Scientist: This site on a bacterial FimD/PapC C-terminal domain-containing protein mixes greasy side chains with polar groups and backbone. How can an 83-residue minibinder cover the former while satisfying the latter?

The target is TVDMKNLVGRTIILIVRDVSGEFLPIGAQIIDDKNTSQSIIGQGGMAFVRGWDPEQQHLYVEWDKNKCLIKTNSAKQYAQDMPAGKIVQMEVSCIPQ

The starting binder is QTYKEKYRKFLKNVKKIKKLIKKIIEILDAEIKELEDGFVELSPKSPKFPGASLLFKLDGEITDKEIKEYLKFAEKLKKKINQ

Colleague: All structures and binding changes here are computed, and none is confirmed by measurement. Initially, the binder's strands cover target Ile13, Met46 and Phe48, while its second helix lies against target Ile26, Gly27 and Gln43. Each trial alters the incumbent, the best binder so far.

Scientist: Suppose we swap phenylalanine 39 to leucine and glutamate 41 to glutamine. Is predicted binding poorer?

Colleague: Yes, far poorer, with no reliable placement on the target. In the binder's second strand, Phe39 covers target Ile13, Met46 and Phe48, while Glu41 grazes target Arg50. Leucine may cover too little, though the swaps are not separated.

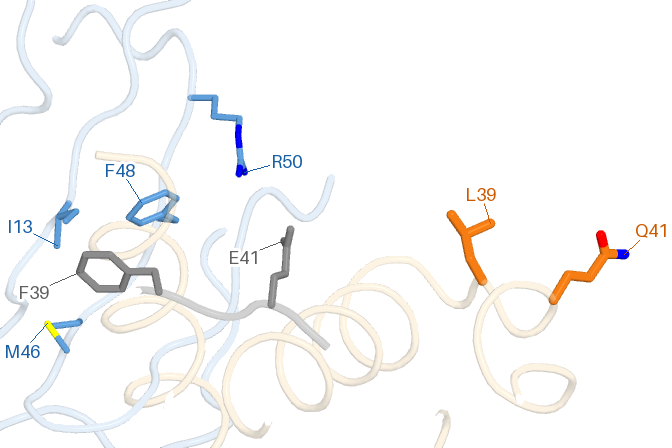
Phenylalanine 39 to leucine and glutamate 41 to glutamine, overlaid on the earlier pose near target Ile13, Met46, Phe48 and Arg50, with old side chains gray, new ones orange and target residues blue. These views use one predicted model apiece and draw its polar contacts as dashes; a bond that most other predictions lack is treated as absent in the text.

Scientist: Do alanine 52 to histidine and phenylalanine 73 to tyrosine leave binding intact?

Colleague: Yes, and they improve predicted binding, making this the incumbent. Loop residue Ala52 only brushes target Ile40, whereas histidine hydrogen-bonds to target Gln29 and rests on Ser37. Binder Gly51 gains a backbone bond with target Ser39. Either ring at helix position 73 covers target Gly27 and Ile40, so the loop plausibly explains more.

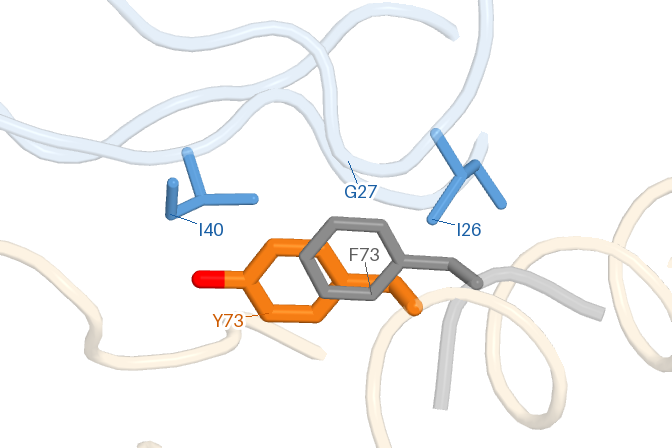
Phenylalanine 73 to tyrosine, near target Ile26, Gly27 and Ile40.

Scientist: Take threonine 2 to serine, serine 53 to histidine, tyrosine 70 to isoleucine and tyrosine 73 to phenylalanine. Gain, loss or neutral?

Colleague: Neutral, as predicted, so the incumbent stays. Binder Tyr70 lies against target Ile26, Gly42 and Gln43, hydrogen-bonding to the last one's backbone; isoleucine keeps only Ile26. Binder position 73 holds its contacts, 53 hardly engages and 2 makes none. New contacts from binder Glu36 to target Lys86 and Ile87 may compensate.

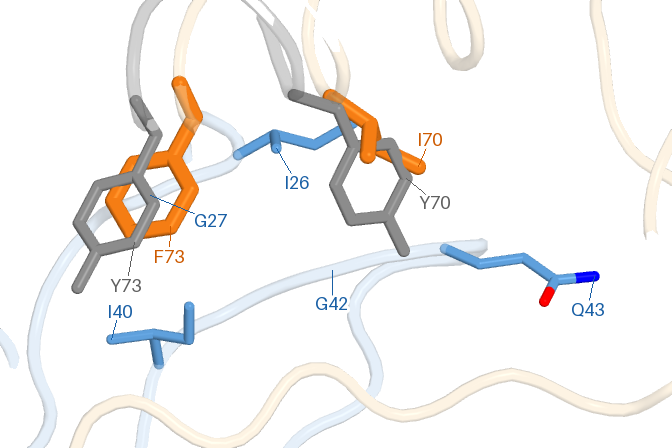
Tyrosine 70 to isoleucine and tyrosine 73 to phenylalanine, near target Ile26, Gly27, Ile40, Gly42 and Gln43.

Scientist: Is glutamate 69 to lysine worth synthesizing for tighter binding?

Colleague: No, it is predicted to bind worse. In the binder's second helix, Glu69 hydrogen-bonds to the backbone of target Ile26. Lysine keeps the packing but loses that bond, and binder Glu66 loses its bond to target Gly44. A positive charge may suit this spot poorly.

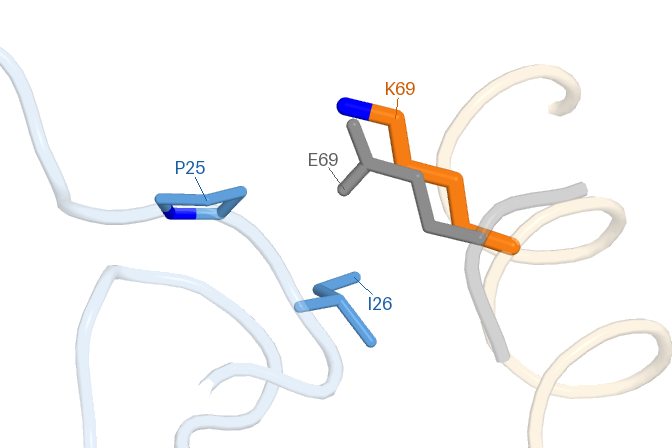
Glutamate 69 to lysine, near target Pro25 and Ile26.

Scientist: Would leucine 54 to phenylalanine with glutamate 66 to tyrosine help or hurt?

Colleague: Hurt badly in the prediction, leaving no dependable pose. Binder Leu54, in the third strand, rests on target Ile40. Binder Glu66 touches target Ile26 and Gln43 and bonds to the Gly44 backbone. Either new ring could crowd its site.

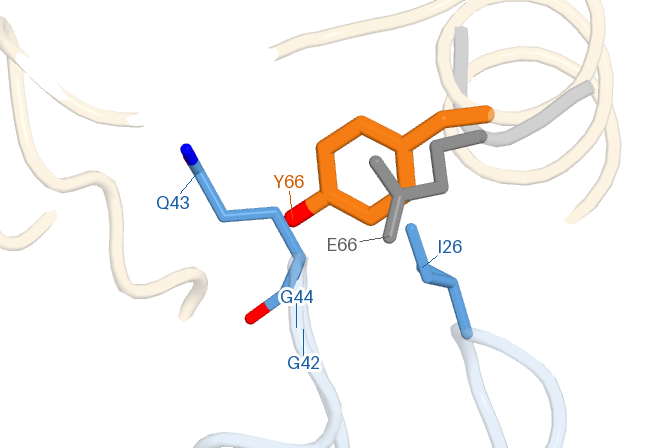
Glutamate 66 to tyrosine, overlaid on the earlier pose near target Ile26, Gly42, Gln43 and Gly44.

Scientist: Does glutamate 66 to arginine with glutamate 69 to aspartate gain or lose affinity?

Colleague: It loses a great deal of predicted affinity, and its placement is uncertain. Both glutamates bond to target backbone, at Gly44 and Ile26 respectively. Arginine cannot accept a hydrogen bond through its side chain, and aspartate may be too short.

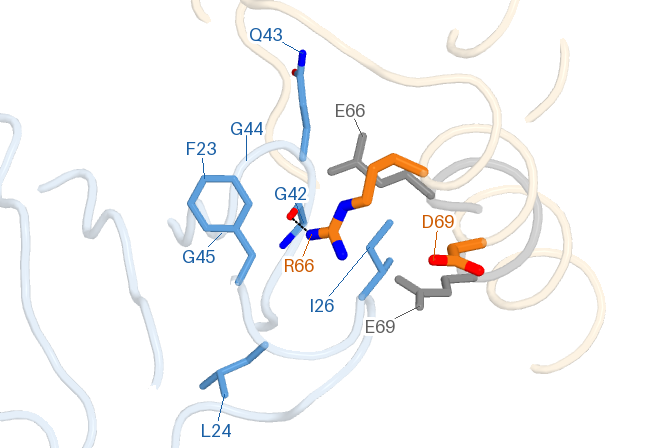
Glutamate 66 to arginine and glutamate 69 to aspartate, near target Ile26, Gln43 and Gly44.

Scientist: Suppose we swap histidine 52 to tyrosine and leucine 55 to alanine. Is this a poorer binder?

Colleague: Yes, by prediction. Tyrosine loses histidine's contacts with target Gln29 and Ser37. In the binder's third strand, alanine still touches target Met46 and Phe48 but no longer reaches Ile13. Either loss could matter.

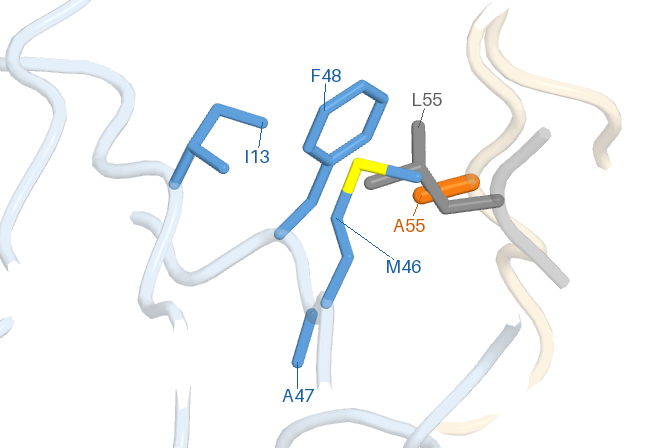
Leucine 55 to alanine, near target Ile13, Met46, Ala47 and Phe48.

Scientist: Does binding survive leucine 35 to histidine, phenylalanine 56 to leucine, lysine 57 to arginine and tyrosine 70 to isoleucine?

Colleague: Predicted binding is severely impaired. Ile70 again keeps only target Ile26, but an earlier combination tolerated that. Binder positions 56 and 57 meet target Gln43 as before. His35 brings a polar ring against greasy target Phe48 and Ile87, a possible cost, but the contacts don't explain so large a drop.

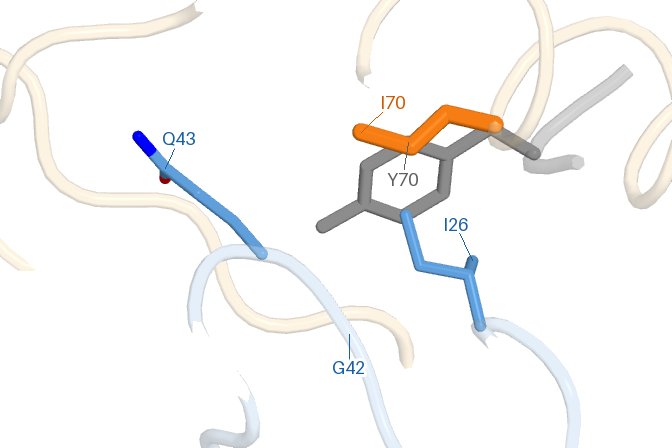
Tyrosine 70 to isoleucine, near target Ile26, Gly42 and Gln43.

Scientist: How would you label glycine 51 to asparagine: gain, loss or neutral?

Colleague: Neutral in the prediction, so it is not kept. Glycine's backbone bonds to target Ser37 and Ser39. Asparagine bonds to the Ser37 backbone and packs against Ser37 and Gln38, but the Ser39 bond goes, and binder Leu54 leaves target Ile40. It looks like an even trade.

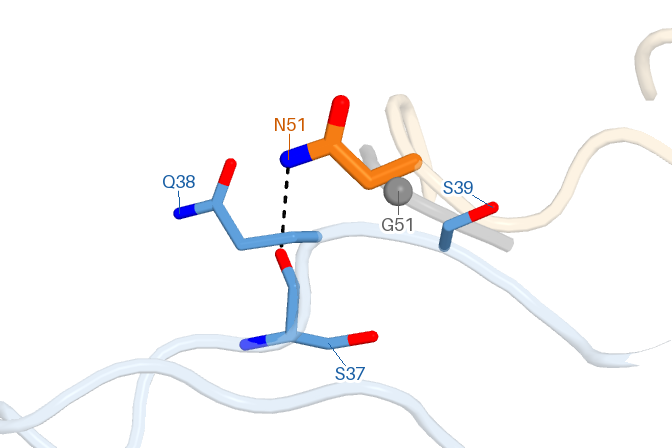
Glycine 51 to asparagine, near target Ser37, Gln38 and Ser39.

Scientist: Is glutamate 36 to leucine with glutamate 69 to lysine worth making?

Colleague: No, binding is expected to weaken. In the binder's first strand, leucine settles on target Ile87, which glutamate only skims. But Lys69 again lacks the bond to target Ile26, and binder Leu35 leaves target Phe48. The added greasy contact does not rescue the lysine variant.

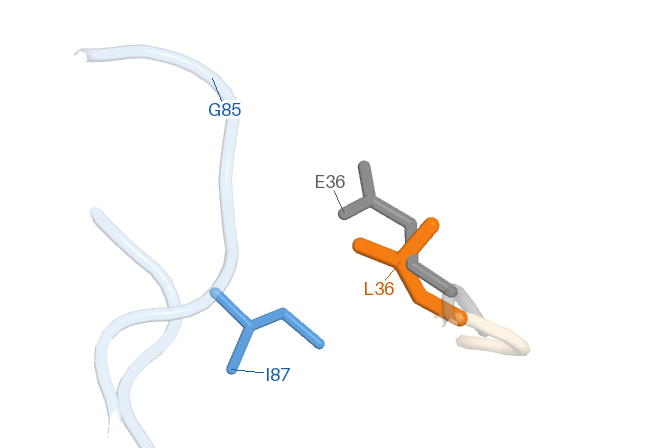
Glutamate 36 to leucine, near target Gly85 and Ile87.

Scientist: Would phenylalanine 39 to glycine with phenylalanine 56 to leucine help or hurt?

Colleague: Hurt greatly, in the model, with no trustworthy pose. Glycine removes the ring covering target Ile13 and Met46 and may loosen the strand. Binder Phe56 only grazes target Gln43, so I suspect position 39, though Leu56 also appears in another heavy loss.

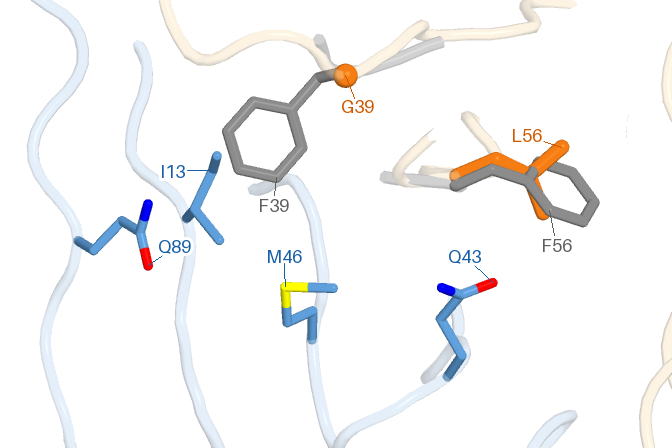
Phenylalanine 39 to glycine and phenylalanine 56 to leucine, near target Ile13, Gln43, Met46 and Gln89.

Scientist: Does proline 50 to glutamate with glutamate 69 to glutamine gain or lose affinity?

Colleague: Neither, by prediction, and the incumbent stands. Binder loop position 50 gives up a faint touch on target Ser37. Gln69 still packs against target Ile26, but the bonds to target Ile26 and Gly44 disappear, as with lysine. Those losses alone therefore seem insufficient to explain lysine's penalty.

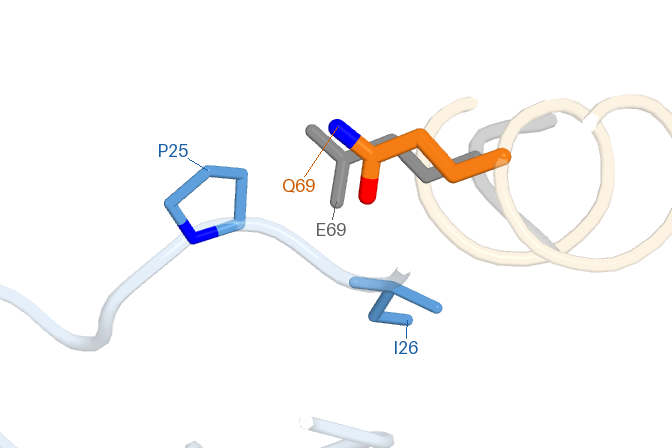
Glutamate 69 to glutamine, near target Pro25 and Ile26.

Scientist: Suppose we swap isoleucine 17 to threonine, isoleucine 24 to valine, glutamate 69 to glutamine and tyrosine 70 to alanine. Is binding poorer?

Colleague: No, it is predicted to be better, and all four enter the incumbent. Ala70 keeps only target Ile26. Target Gln43 now pairs backbones with binder Leu55 and packs against binder Phe56 and Ile62, although binder Gly51 loses its backbone bonds. Gln69 bonds to the target Ile26 backbone and also touches Pro25. The two swaps in the first helix change no contacts. Removing tyrosine's bulk may let the third strand settle closer, but no swap is isolated.

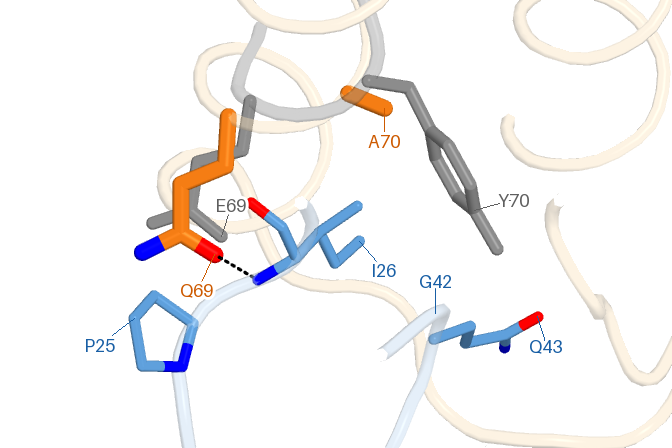
Glutamate 69 to glutamine and tyrosine 70 to alanine, near target Pro25, Ile26, Gly42 and Gln43.

Scientist: On this incumbent, does glycine 51 to asparagine leave binding intact?

Colleague: Yes, it improves predicted binding and is carried forward. Glycine here only skims target Gln38, Ser39 and Ile40. Asparagine bonds to the target Ser37 backbone and rests on Gln38. The once neutral swap probably pays because glycine now has no bonds to give up.

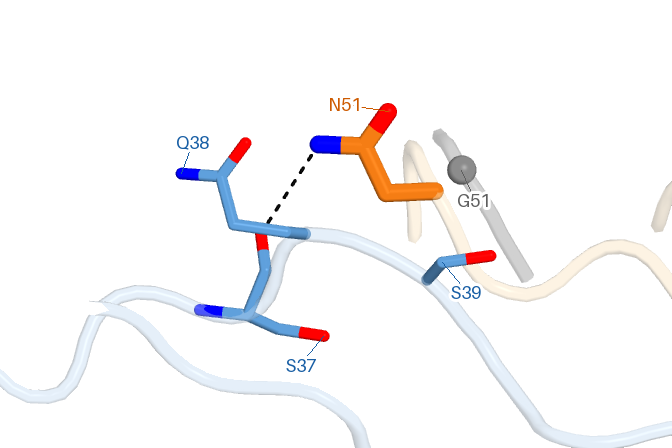
Glycine 51 to asparagine, near target Ser37, Gln38 and Ser39.

Scientist: Gain, loss or neutral for glutamate 26 to aspartate with glutamate 61 to proline?

Colleague: Predicted neutral, so neither is kept. Binder position 26, in the first helix, has no lasting target contact. Loop position 61 bonds to target Gln43 through its backbone, and proline preserves that.

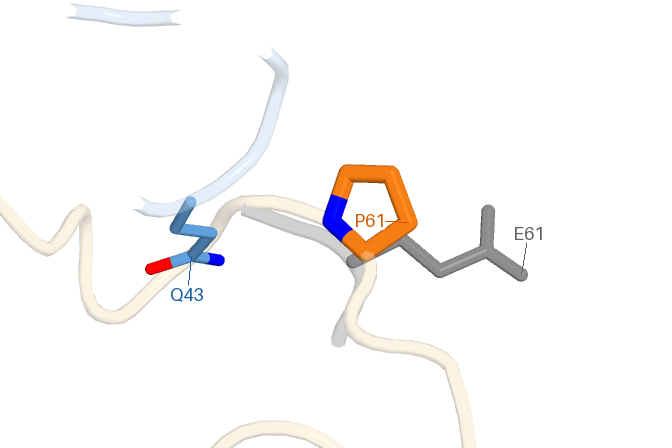
Glutamate 61 to proline, near target Gln43.

Scientist: Is glutamate 61 to proline alone worth synthesizing?

Colleague: Probably not; predicted binding looks unchanged, and the incumbent stays. The bond to target Gln43 persists. Proline has no backbone NH, so the binder's carbonyl is presumably the partner.

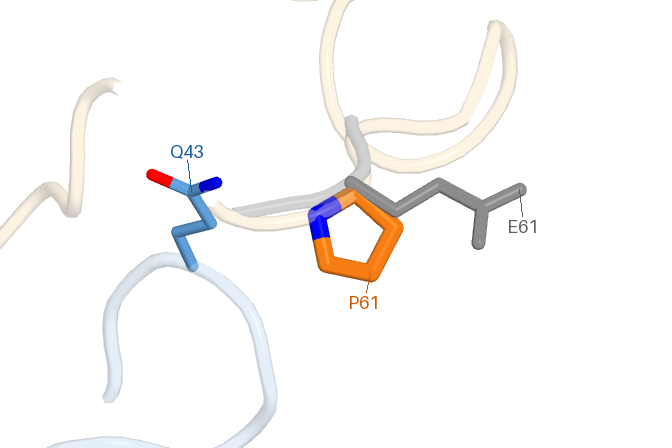
Glutamate 61 to proline alone, near target Gln43.

Scientist: Which design is best overall?

Colleague: The one carrying Thr17, Val24, Asn51, His52, Gln69, Ala70 and Tyr73. It is predicted to bind far better than the start, with a confidently modelled interface.

Its sequence is QTYKEKYRKFLKNVKKTKKLIKKVIEILDAEIKELEDGFVELSPKSPKFPNHSLLFKLDGEITDKEIKQALKYAEKLKKKINQ

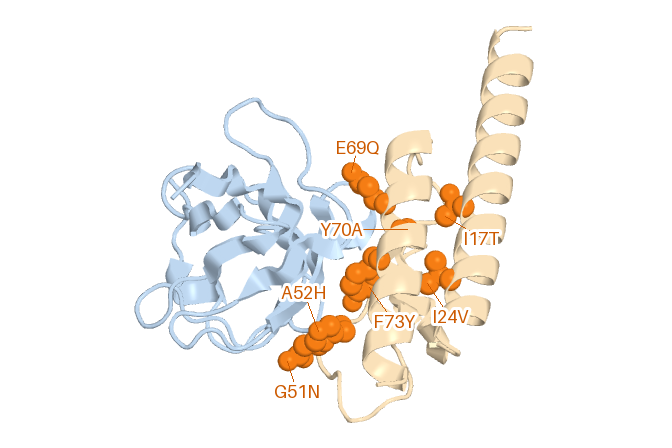
The final complex, with the target pale blue, the binder pale orange and side chains that differ from the start as orange spheres.

Scientist: What does this target want from a binder?

Colleague: The predictions favor greasy cover for target Ile13, Met46 and Phe48, supplied by binder Leu35, Phe39 and Leu55, and an aromatic ring at 73 over target Gly27 and Ile40. Exposed target backbone suits polar partners: binder Asn51 for Ser37, Glu66 for Gly44 and Gln69 for Ile26. They also favor keeping binder His52, now against target Ile40, and a small residue at 70, apparently letting the third strand pair with target Gln43.

They disfavor lysine at binder position 69. Shrinking 39 or 55, or putting tyrosine or arginine at 66, also looks risky, though that evidence comes only from combined swaps.